Review of antibody Fv variants against an ANTAR domain-containing protein

The binder covered a patch of an ANTAR domain-containing protein made of several strands, with flanking helices and loops. The strands offered small alanines among long arginines, while a neighbouring helix presented a tryptophan and acidic side chains. All structures and binding outcomes here were predicted by computer, not measured.

Target sequence: MVAVTLTCSDPAPSQLTAEAVTDLIWVHSRHEDRVEHIRTRVDLNCYRIAAAIIADTPDAATMNLRHVCERALQQAPALRGWCLALT

Starting antibody Fv: VH: QVQLQQSGPRLVRPSQTLSLTCAISGDSQSSLRVHWSWIRQSPSRGLEWLGRTYSGYRGGNDYAVSVKSRITVNPDTSRNQFTLQLNSVTPEDTALYYCARLIPGGRDDSRKKWYWGQGTLVTVSS VL: QSALTQPASVSGSPGQSITISCTGTSSDVWFGNFVSWYQQHPDKAPKVLLYEGSNRPSGVSSRFSGSKSGNTASLTISGLQAEDQADYHCSSYGYSQALVFGGGTKLTVL

Folding the sequences together gives this model.
Amino acid sequence: MVAVTLTCSDPAPSQLTAEAVTDLIWVHSRHEDRVEHIRTRVDLNCYRIAAAIIADTPDAATMNLRHVCERALQQAPALRGWCLALT
Amino acid sequence: QVQLQQSGPRLVRPSQTLSLTCAISGDSQSSLRVHWSWIRQSPSRGLEWLGRTYSGYRGGNDYAVSVKSRITVNPDTSRNQFTLQLNSVTPEDTALYYCARLIPGGRDDSRKKWYWGQGTLVTVSS
Amino acid sequence: QSALTQPASVSGSPGQSITISCTGTSSDVWFGNFVSWYQQHPDKAPKVLLYEGSNRPSGVSSRFSGSKSGNTASLTISGLQAEDQADYHCSSYGYSQALVFGGGTKLTVL
Repeated sequence: MVAVTLTCSDPAPSQLTAEAVTDLIWVHSRHEDRVEHIRTRVDLNCYRIAAAIIADTPDAATMNLRHVCERALQQAPALRGWCLALT
Repeated sequence: QVQLQQSGPRLVRPSQTLSLTCAISGDSQSSLRVHWSWIRQSPSRGLEWLGRTYSGYRGGNDYAVSVKSRITVNPDTSRNQFTLQLNSVTPEDTALYYCARLIPGGRDDSRKKWYWGQGTLVTVSS
Repeated sequence: QSALTQPASVSGSPGQSITISCTGTSSDVWFGNFVSWYQQHPDKAPKVLLYEGSNRPSGVSSRFSGSKSGNTASLTISGLQAEDQADYHCSSYGYSQALVFGGGTKLTVL
């Protein structure tokens, strides 16, 4: 499994549930992203997203997860104010 | 209710191609995110995922590294079935073969059910 | 596939609890969140007991529970019954393939 983190720098915004974040990531995934399973953990100002992704290397899998999350950040109003954390 | 019915020969000679068919009832191969898989089981290696096919735009296949050079999984959407072909078999390919319907993991999808065929014991022997 | 390590066998008496482990090859705190468990009686296809580490499908007894720690997932069977005598498998995901299995565990009810 590979994982990324979404963060919000603003104080204590209204946060989505883990299930809602998981659904948003699924909605913005495509067949070519090779996503098999998504799990999300919610902490204060933090979404930790782990996924099983079919790829040739762990780095390629991480890149695919980052691309899906970037797409979600650009397109989902519920993620306004959130960003993808640097490794 | 989904059912998977397997068919195909039980004895295959070394170097030949093992071919099995899985007929699907109660679901459609056109369903997005549904994966149609082949899994085998032997006393020495236990359960092994071999590969899958999935429907939708452009479709796709994924194969286990151990068999990738010899395996093909083909859909037949007109007959609502899919097939396994394993080339150049050896006695090490003797196993109980299952087809299965698997859905990738996610929130609250009642279609996360796993359905397995009845199993076909294939013996590879000279 | 030896990607996931299970004990070859475990045993217990009726009424006891037993635990079967499933260990991945890497230190991944997410590992247990992606593990599924299967029960297989002789001459039958495997049946899902747990998914996502601890979730039970409808119709699976609450005597089956799951837990995780580090890169290890565990299946616990409480109130052991004769009918629990079966093979138990774990599965997870690999980078190059969709599904990987443990070697299986034979449970003997004494």

Numbering is sequential along each chain. Binder residues are labelled heavy-chain or light-chain, and all others are the target's. The starting design served as the first lead.

Candidate 1. The edit was heavy-chain glycine 105 to proline, in CDR-H3, where the glycine backbone hydrogen-bonded to Trp26 and to the backbone of Glu36. In this variant, predicted binding was far weaker than in the current lead. No reliable pose emerged. Proline lacks an amide hydrogen and restricts the backbone, either of which could have disrupted those bonds.

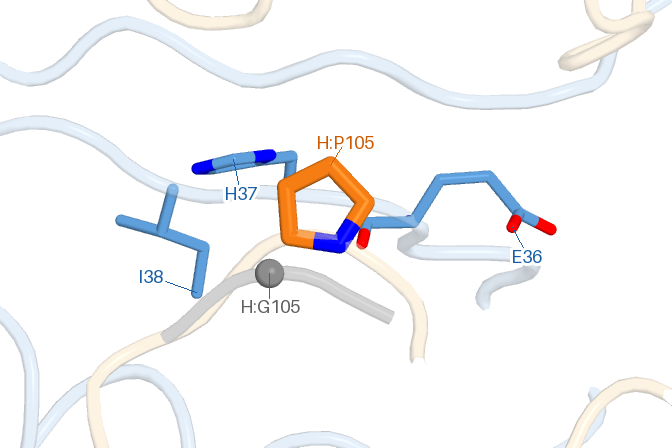
Heavy-chain glycine 105 to proline, overlaid on the earlier pose near Glu36, His37 and Ile38, with the old residue gray, the new orange and the target's blue. Here and below, any dashes link polar atoms that lie close in one sampled model; the text goes by what most predictions agree on, which may be fewer bonds.

Candidate 2. The edit was light-chain tryptophan 30 to alanine, in CDR-L1, where the indole lay against Ala3, Arg39, Arg41, Arg48 and Ala50. Placed in the current lead, it seemed highly unfavorable to predicted binding. The complex could not be modelled with confidence, plausibly because a methyl group cannot span that stretch of strands.

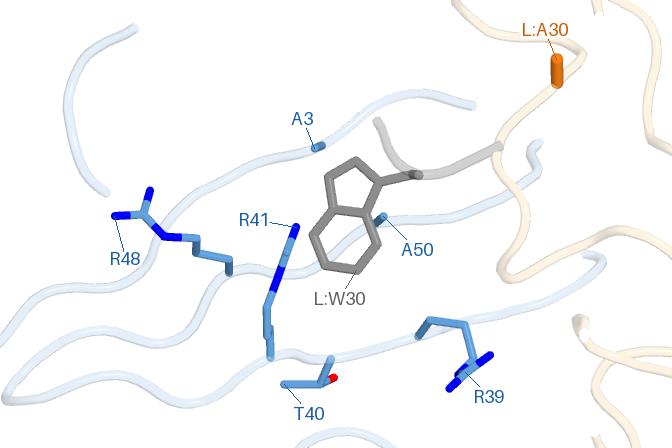
Light-chain tryptophan 30 to alanine, overlaid on the earlier pose near Ala3, Arg39, Arg41 and Arg48.

Candidate 3. The edit was heavy-chain serine 55 to tyrosine, at a CDR-H2 position without lasting target contact. Carrying it, the binder was predicted to be little different from the current lead, which was retained. The tyrosine found no stable partner either, suggesting that this position lay outside the interface.

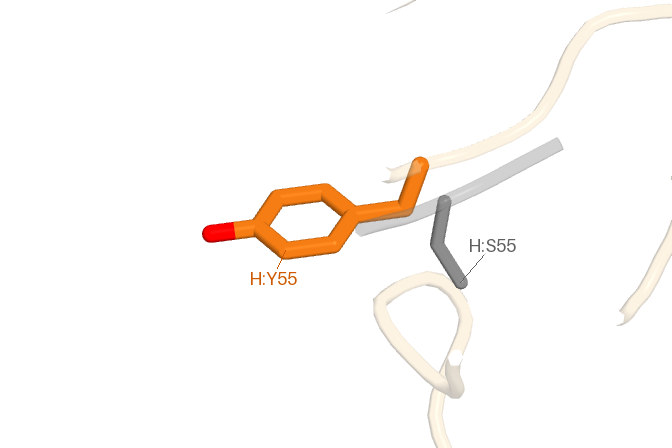
Heavy-chain serine 55 to tyrosine, with no target residue near enough to draw.

Candidate 4. The edit was light-chain asparagine 33 to aspartate, in CDR-L1, where the asparagine's backbone hydrogen-bonded to Arg39. With it, the modelled binder appeared to hold the target more tightly, and it became the current lead. The aspartate rested against Arg39 and formed salt bridges with Arg39 and Arg41, probably helping by adding complementary charge without bulk.

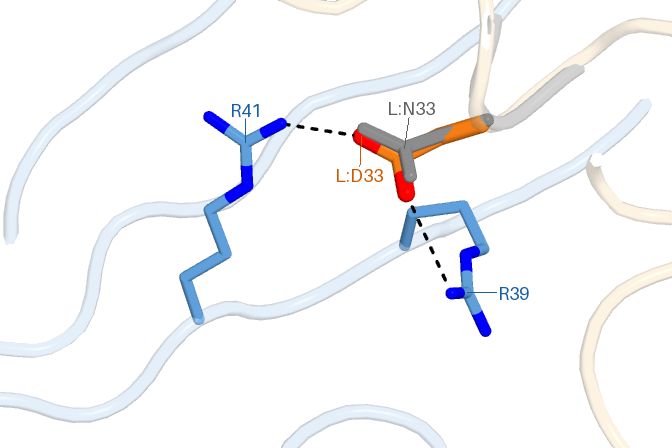
Light-chain asparagine 33 to aspartate, beside Arg39 and Arg41.

Candidate 5. Two edits came together: light-chain phenylalanine 34 to tyrosine and light-chain tyrosine 93 to arginine. The CDR-L1 phenylalanine touched Met1, His37, Arg39 and Ala50 through Ala52, while the CDR-L3 tyrosine touched Glu36, His37 and Ala52 and hydrogen-bonded to His37. In this variant, computed binding was far weaker than in the current lead. It gave no dependable pose, and this pairing alone could not show which edit was responsible.

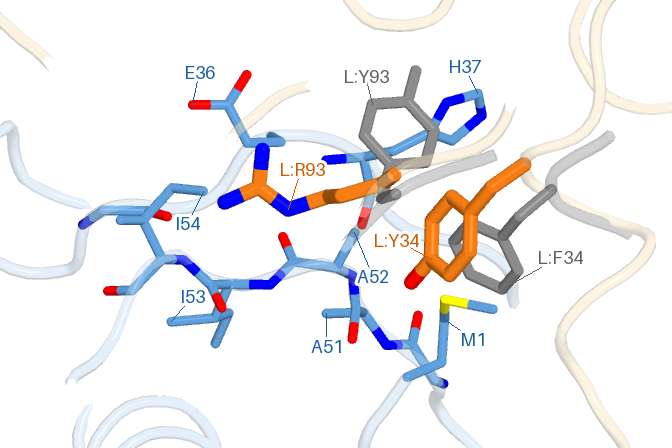
Light-chain phenylalanine 34 to tyrosine and light-chain tyrosine 93 to arginine, overlaid on the earlier pose near Met1, Glu36, His37 and Ala52.

Candidate 6. The edit was heavy-chain proline 104 to arginine, in CDR-H3, where the proline leaned on Trp26. It seemed favorable to predicted binding and was carried forward in the current lead. The arginine kept the Trp26 contact, reached Glu36 and hydrogen-bonded to the Val35 backbone, so its length and donor groups likely helped. Heavy-chain Arg33 also met Trp26, while heavy-chain Arg107 traded Trp26 for Glu19.

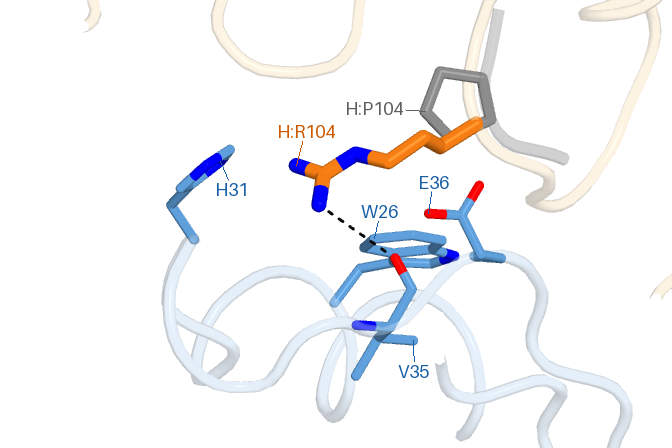
Heavy-chain proline 104 to arginine, beside Trp26, Val35 and Glu36.

Candidate 7. Light-chain phenylalanine 34 to tyrosine was made alone, adding a hydroxyl to the ring that covered Ala50 through Ala52. Carrying it, the binder was expected to be far weaker than the current lead. No trustworthy pose resulted. The alanine patch probably offered the hydroxyl neither room nor a hydrogen-bond partner.

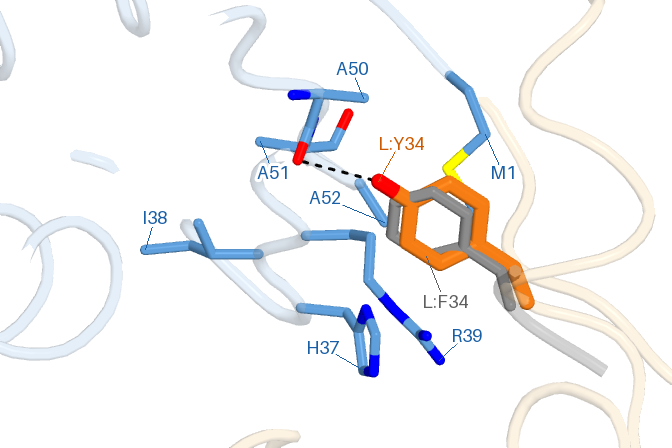
Light-chain phenylalanine 34 to tyrosine, beside His37, Arg39 and Ala50 through Ala52.

Candidate 8. The edit was heavy-chain arginine 52 to lysine, in CDR-H2, where the arginine formed a salt bridge with Glu36 close to the like-charged Arg34. With it, the modelled binder appeared to bind much less tightly than the current lead. Lysine kept the bridge and heavy-chain Tyr54 gained a hydrogen bond to Glu36, but light-chain Phe34 lost Ala52 and light-chain Glu52 lost its packing and salt bridge with Arg39. The local contacts did not explain so large a drop; the light chain may have shifted.

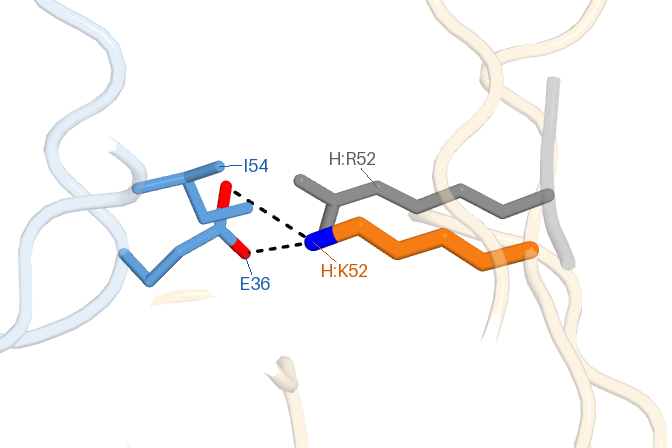
Heavy-chain arginine 52 to lysine, beside Glu36 and Ile54.

Candidate 9. The edit was light-chain tyrosine 93 to glutamine, replacing the ring that met Glu36, His37 and Ala52. In this variant, the predicted bond with the target was far weaker than in the current lead. Its placement was uncertain. Glutamine can form hydrogen bonds but, like the arginine tried earlier, lacks the aromatic face that probably suited this site.

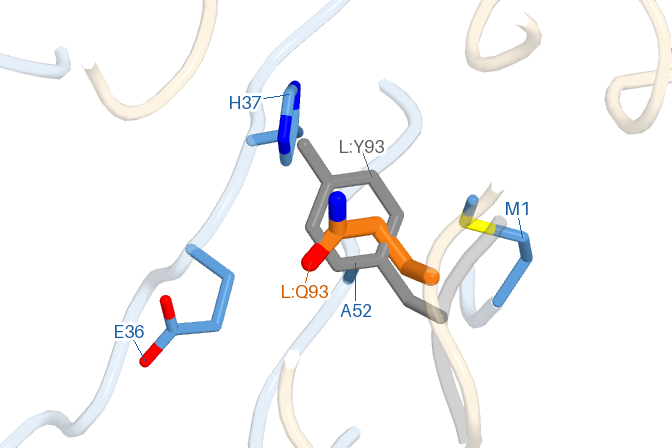
Light-chain tyrosine 93 to glutamine, beside Glu36, His37 and Ala52.

Candidate 10. The edits were heavy-chain arginine 107 to histidine and light-chain tyrosine 95 to phenylalanine. The CDR-H3 arginine touched Glu19 and formed a salt bridge with Asp23; the CDR-L3 tyrosine touched Pro58 and Ala61 and bonded backbone to backbone with Ala55. Together the edits seemed favorable to computed binding, and both entered the current lead. Histidine stayed against both acids and hydrogen-bonded to Asp23. Phenylalanine kept the tyrosine's contacts and added Val2, consistent with a nonpolar site, though neither edit could be credited alone.

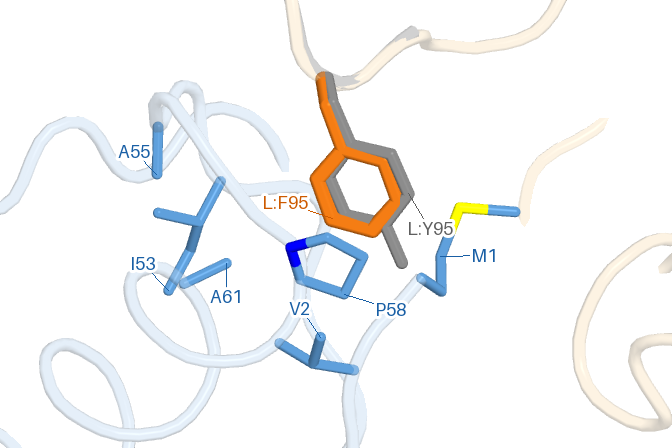
Light-chain tyrosine 95 to phenylalanine, beside Val2, Ala55, Pro58 and Ala61.

Candidate 11. The edits were heavy-chain arginine 104 to histidine and light-chain aspartate 33 to glutamate. The arginine engaged Trp26, Val35 and Glu36, and the aspartate paired with Arg39 and Arg41. Carrying both, the binder was predicted to be far weaker than the current lead. Histidine retained only Glu36, while glutamate kept the salt bridges but not the packing. Hydrogen bonds from heavy-chain His107 to Asp23 and light-chain Val29 to Arg41 also disappeared. Either change in side-chain length could have been responsible.

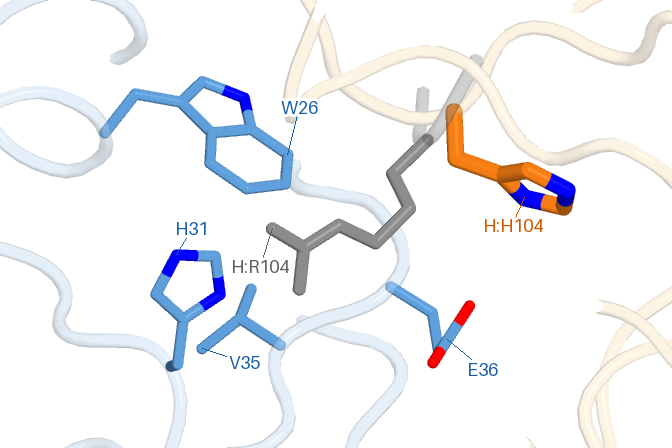
Heavy-chain arginine 104 to histidine, beside Trp26, Val35 and Glu36.

Candidate 12. The edit was light-chain phenylalanine 95 to serine, where the ring sat among Val2, Pro58 and Ala61. With it, the modelled binder appeared to grip far less tightly than the current lead. Serine kept only the backbone bond to Ala55. Heavy-chain Arg104 lost its packing on Glu36, and CDR-H3 lost hydrogen bonds to Glu36 and Asp23, suggesting that the ring helped seat the whole binder.

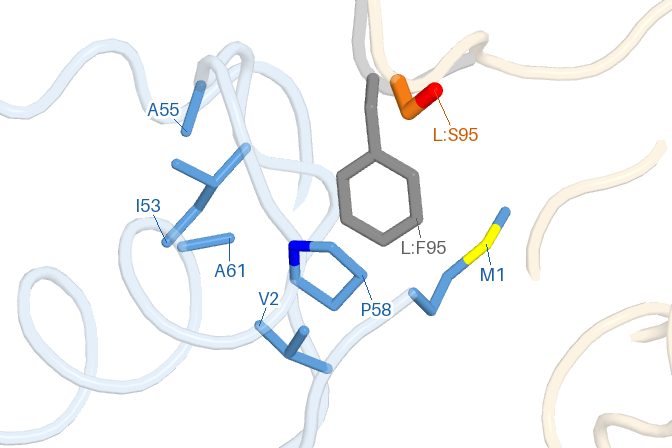
Light-chain phenylalanine 95 to serine, beside Val2, Ala55, Pro58 and Ala61.

Candidate 13. The edit was light-chain tryptophan 30 to valine, where the indole spanned Ala3, Ala50 and the strand arginines. In this variant, computed binding was much weaker than in the current lead. Valine made no lasting contact, neighbouring CDR-L1 hydrogen bonds to Met1 and Arg41 vanished, and heavy-chain His107 exchanged its Asp23 hydrogen bond for contacts with Arg39 and Thr40. As with alanine, a smaller nonpolar group apparently could not replace the broad ring.

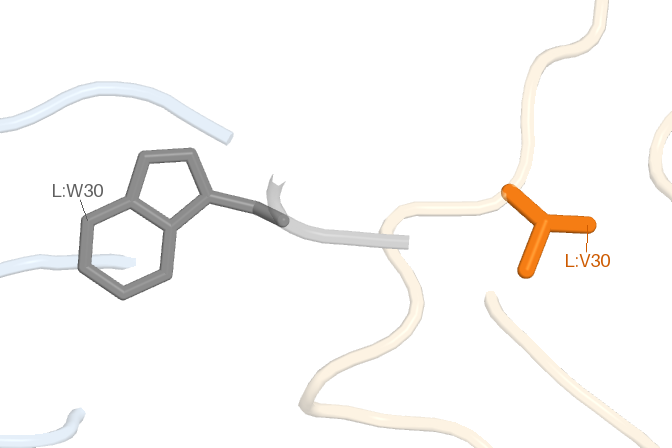
Light-chain tryptophan 30 to valine, with the earlier binder overlaid on the new pose and no target residue near enough to draw.

Candidate 14. The edit was heavy-chain glycine 105 to glutamate, at the backbone link to Trp26 and Glu36. Placed in the current lead, it seemed unfavorable to predicted binding. Glutamate held no consistent contact, and heavy-chain His107 lost its hydrogen bond to Asp23. Added bulk, perhaps with repulsion from Glu36, may have displaced the loop.

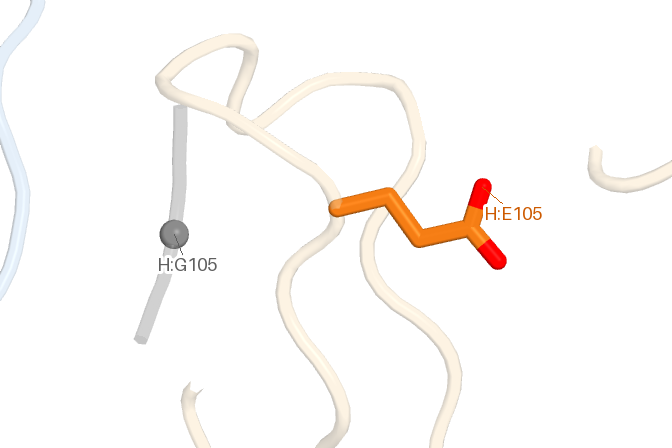
Heavy-chain glycine 105 to glutamate, with the earlier binder overlaid on the new pose and no target residue near enough to draw.

Candidate 15. The edit was heavy-chain glycine 105 to threonine, at the same link to Trp26 and Glu36. Carrying it, the binder was expected to be weaker than the current lead. Threonine hydrogen-bonded to Trp26 through both backbone and side chain and touched His37, but its backbone no longer paired with Glu36, and heavy-chain Arg104 lost Glu36 too. All three replacements suggested that this pairing depended on glycine's small size or flexibility.

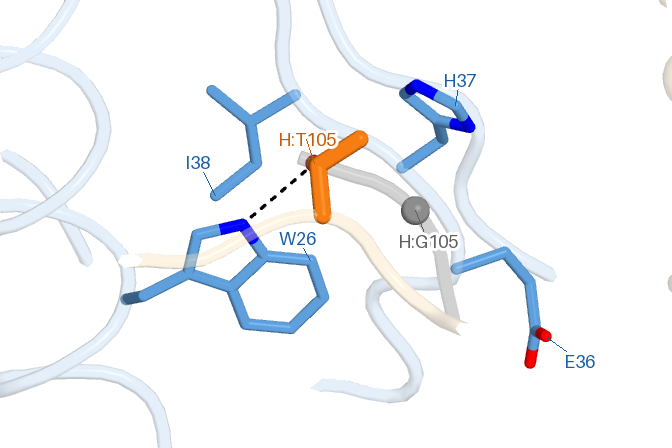
Heavy-chain glycine 105 to threonine, beside Trp26, Glu36 and His37.

Candidate 16. The edit was heavy-chain glycine 106 to isoleucine, where the glycine only grazed Thr22, Trp26, His37 and Ile38. With it, the modelled binder appeared to bind about as tightly as the current lead, which was retained. Isoleucine merely brushed His37. Some contacts lapsed elsewhere, including heavy-chain Arg104 with Trp26 and the light-chain Tyr93 hydrogen bond to His37, and it was unclear why this cost so little.

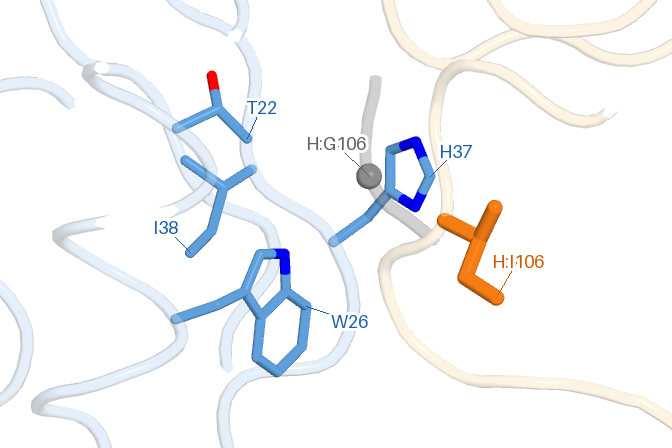
Heavy-chain glycine 106 to isoleucine, beside Thr22, Trp26, His37 and Ile38.

Candidate 17. The edit was heavy-chain arginine 104 to proline, restoring the starting residue where arginine engaged Trp26, Val35 and Glu36. In this variant, predicted binding was weaker than in the current lead. Proline touched Trp26 and Glu36, and heavy-chain His107 gained Trp26, but the hydrogen bond to Val35 was absent. Histidine had also lacked that bond, making it a likely source of arginine's advantage.

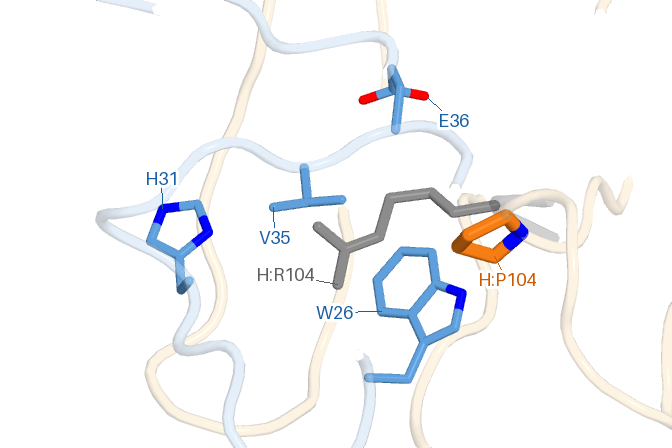
Heavy-chain arginine 104 to proline, beside Trp26, Val35 and Glu36.

The best design overall was candidate 10, predicted to bind far better than the start. It carried light-chain asparagine 33 to aspartate, heavy-chain proline 104 to arginine, heavy-chain arginine 107 to histidine and light-chain tyrosine 95 to phenylalanine.

Final sequence: VH: QVQLQQSGPRLVRPSQTLSLTCAISGDSQSSLRVHWSWIRQSPSRGLEWLGRTYSGYRGGNDYAVSVKSRITVNPDTSRNQFTLQLNSVTPEDTALYYCARLIRGGHDDSRKKWYWGQGTLVTVSS VL: QSALTQPASVSGSPGQSITISCTGTSSDVWFGDFVSWYQQHPDKAPKVLLYEGSNRPSGVSSRFSGSKSGNTASLTISGLQAEDQADYHCSSYGFSQALVFGGGTKLTVL

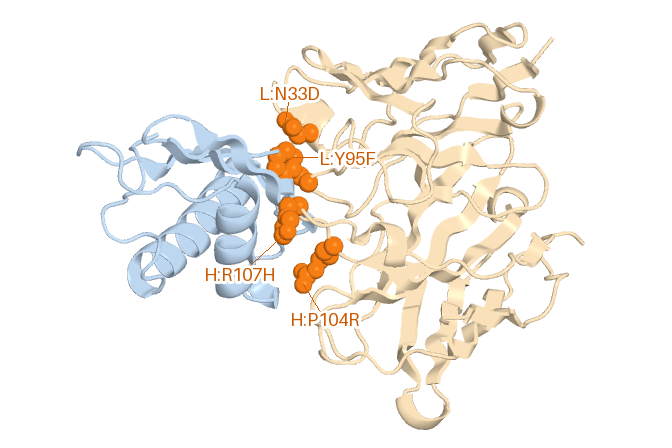
The final complex, with the target pale blue, the binder pale orange and side chains that differ from the start as orange spheres.

The predictions favored aromatic cover of the target's strands and their margin: light-chain Trp30 among the arginines, light-chain Phe34 on the alanines, light-chain Tyr93 against His37 and light-chain Phe95 beside Pro58. Around these they favored specific polar partners, namely light-chain Asp33 for Arg39 and Arg41, heavy-chain Arg52 for Glu36 and heavy-chain Arg104 for the Val35 backbone, with heavy-chain Gly105 pairing with the Glu36 backbone. Heavy-chain His107 fitted beside Asp23, although its own contribution was never isolated, and larger residues at heavy-chain positions 55 and 106 brought no evident gain. The predictions disfavored replacing the light-chain rings with nonaromatic groups or adding a side chain at heavy-chain position 105. Even the conservative-looking tyrosine at light-chain position 34 and lysine at heavy-chain position 52 carried large predicted costs.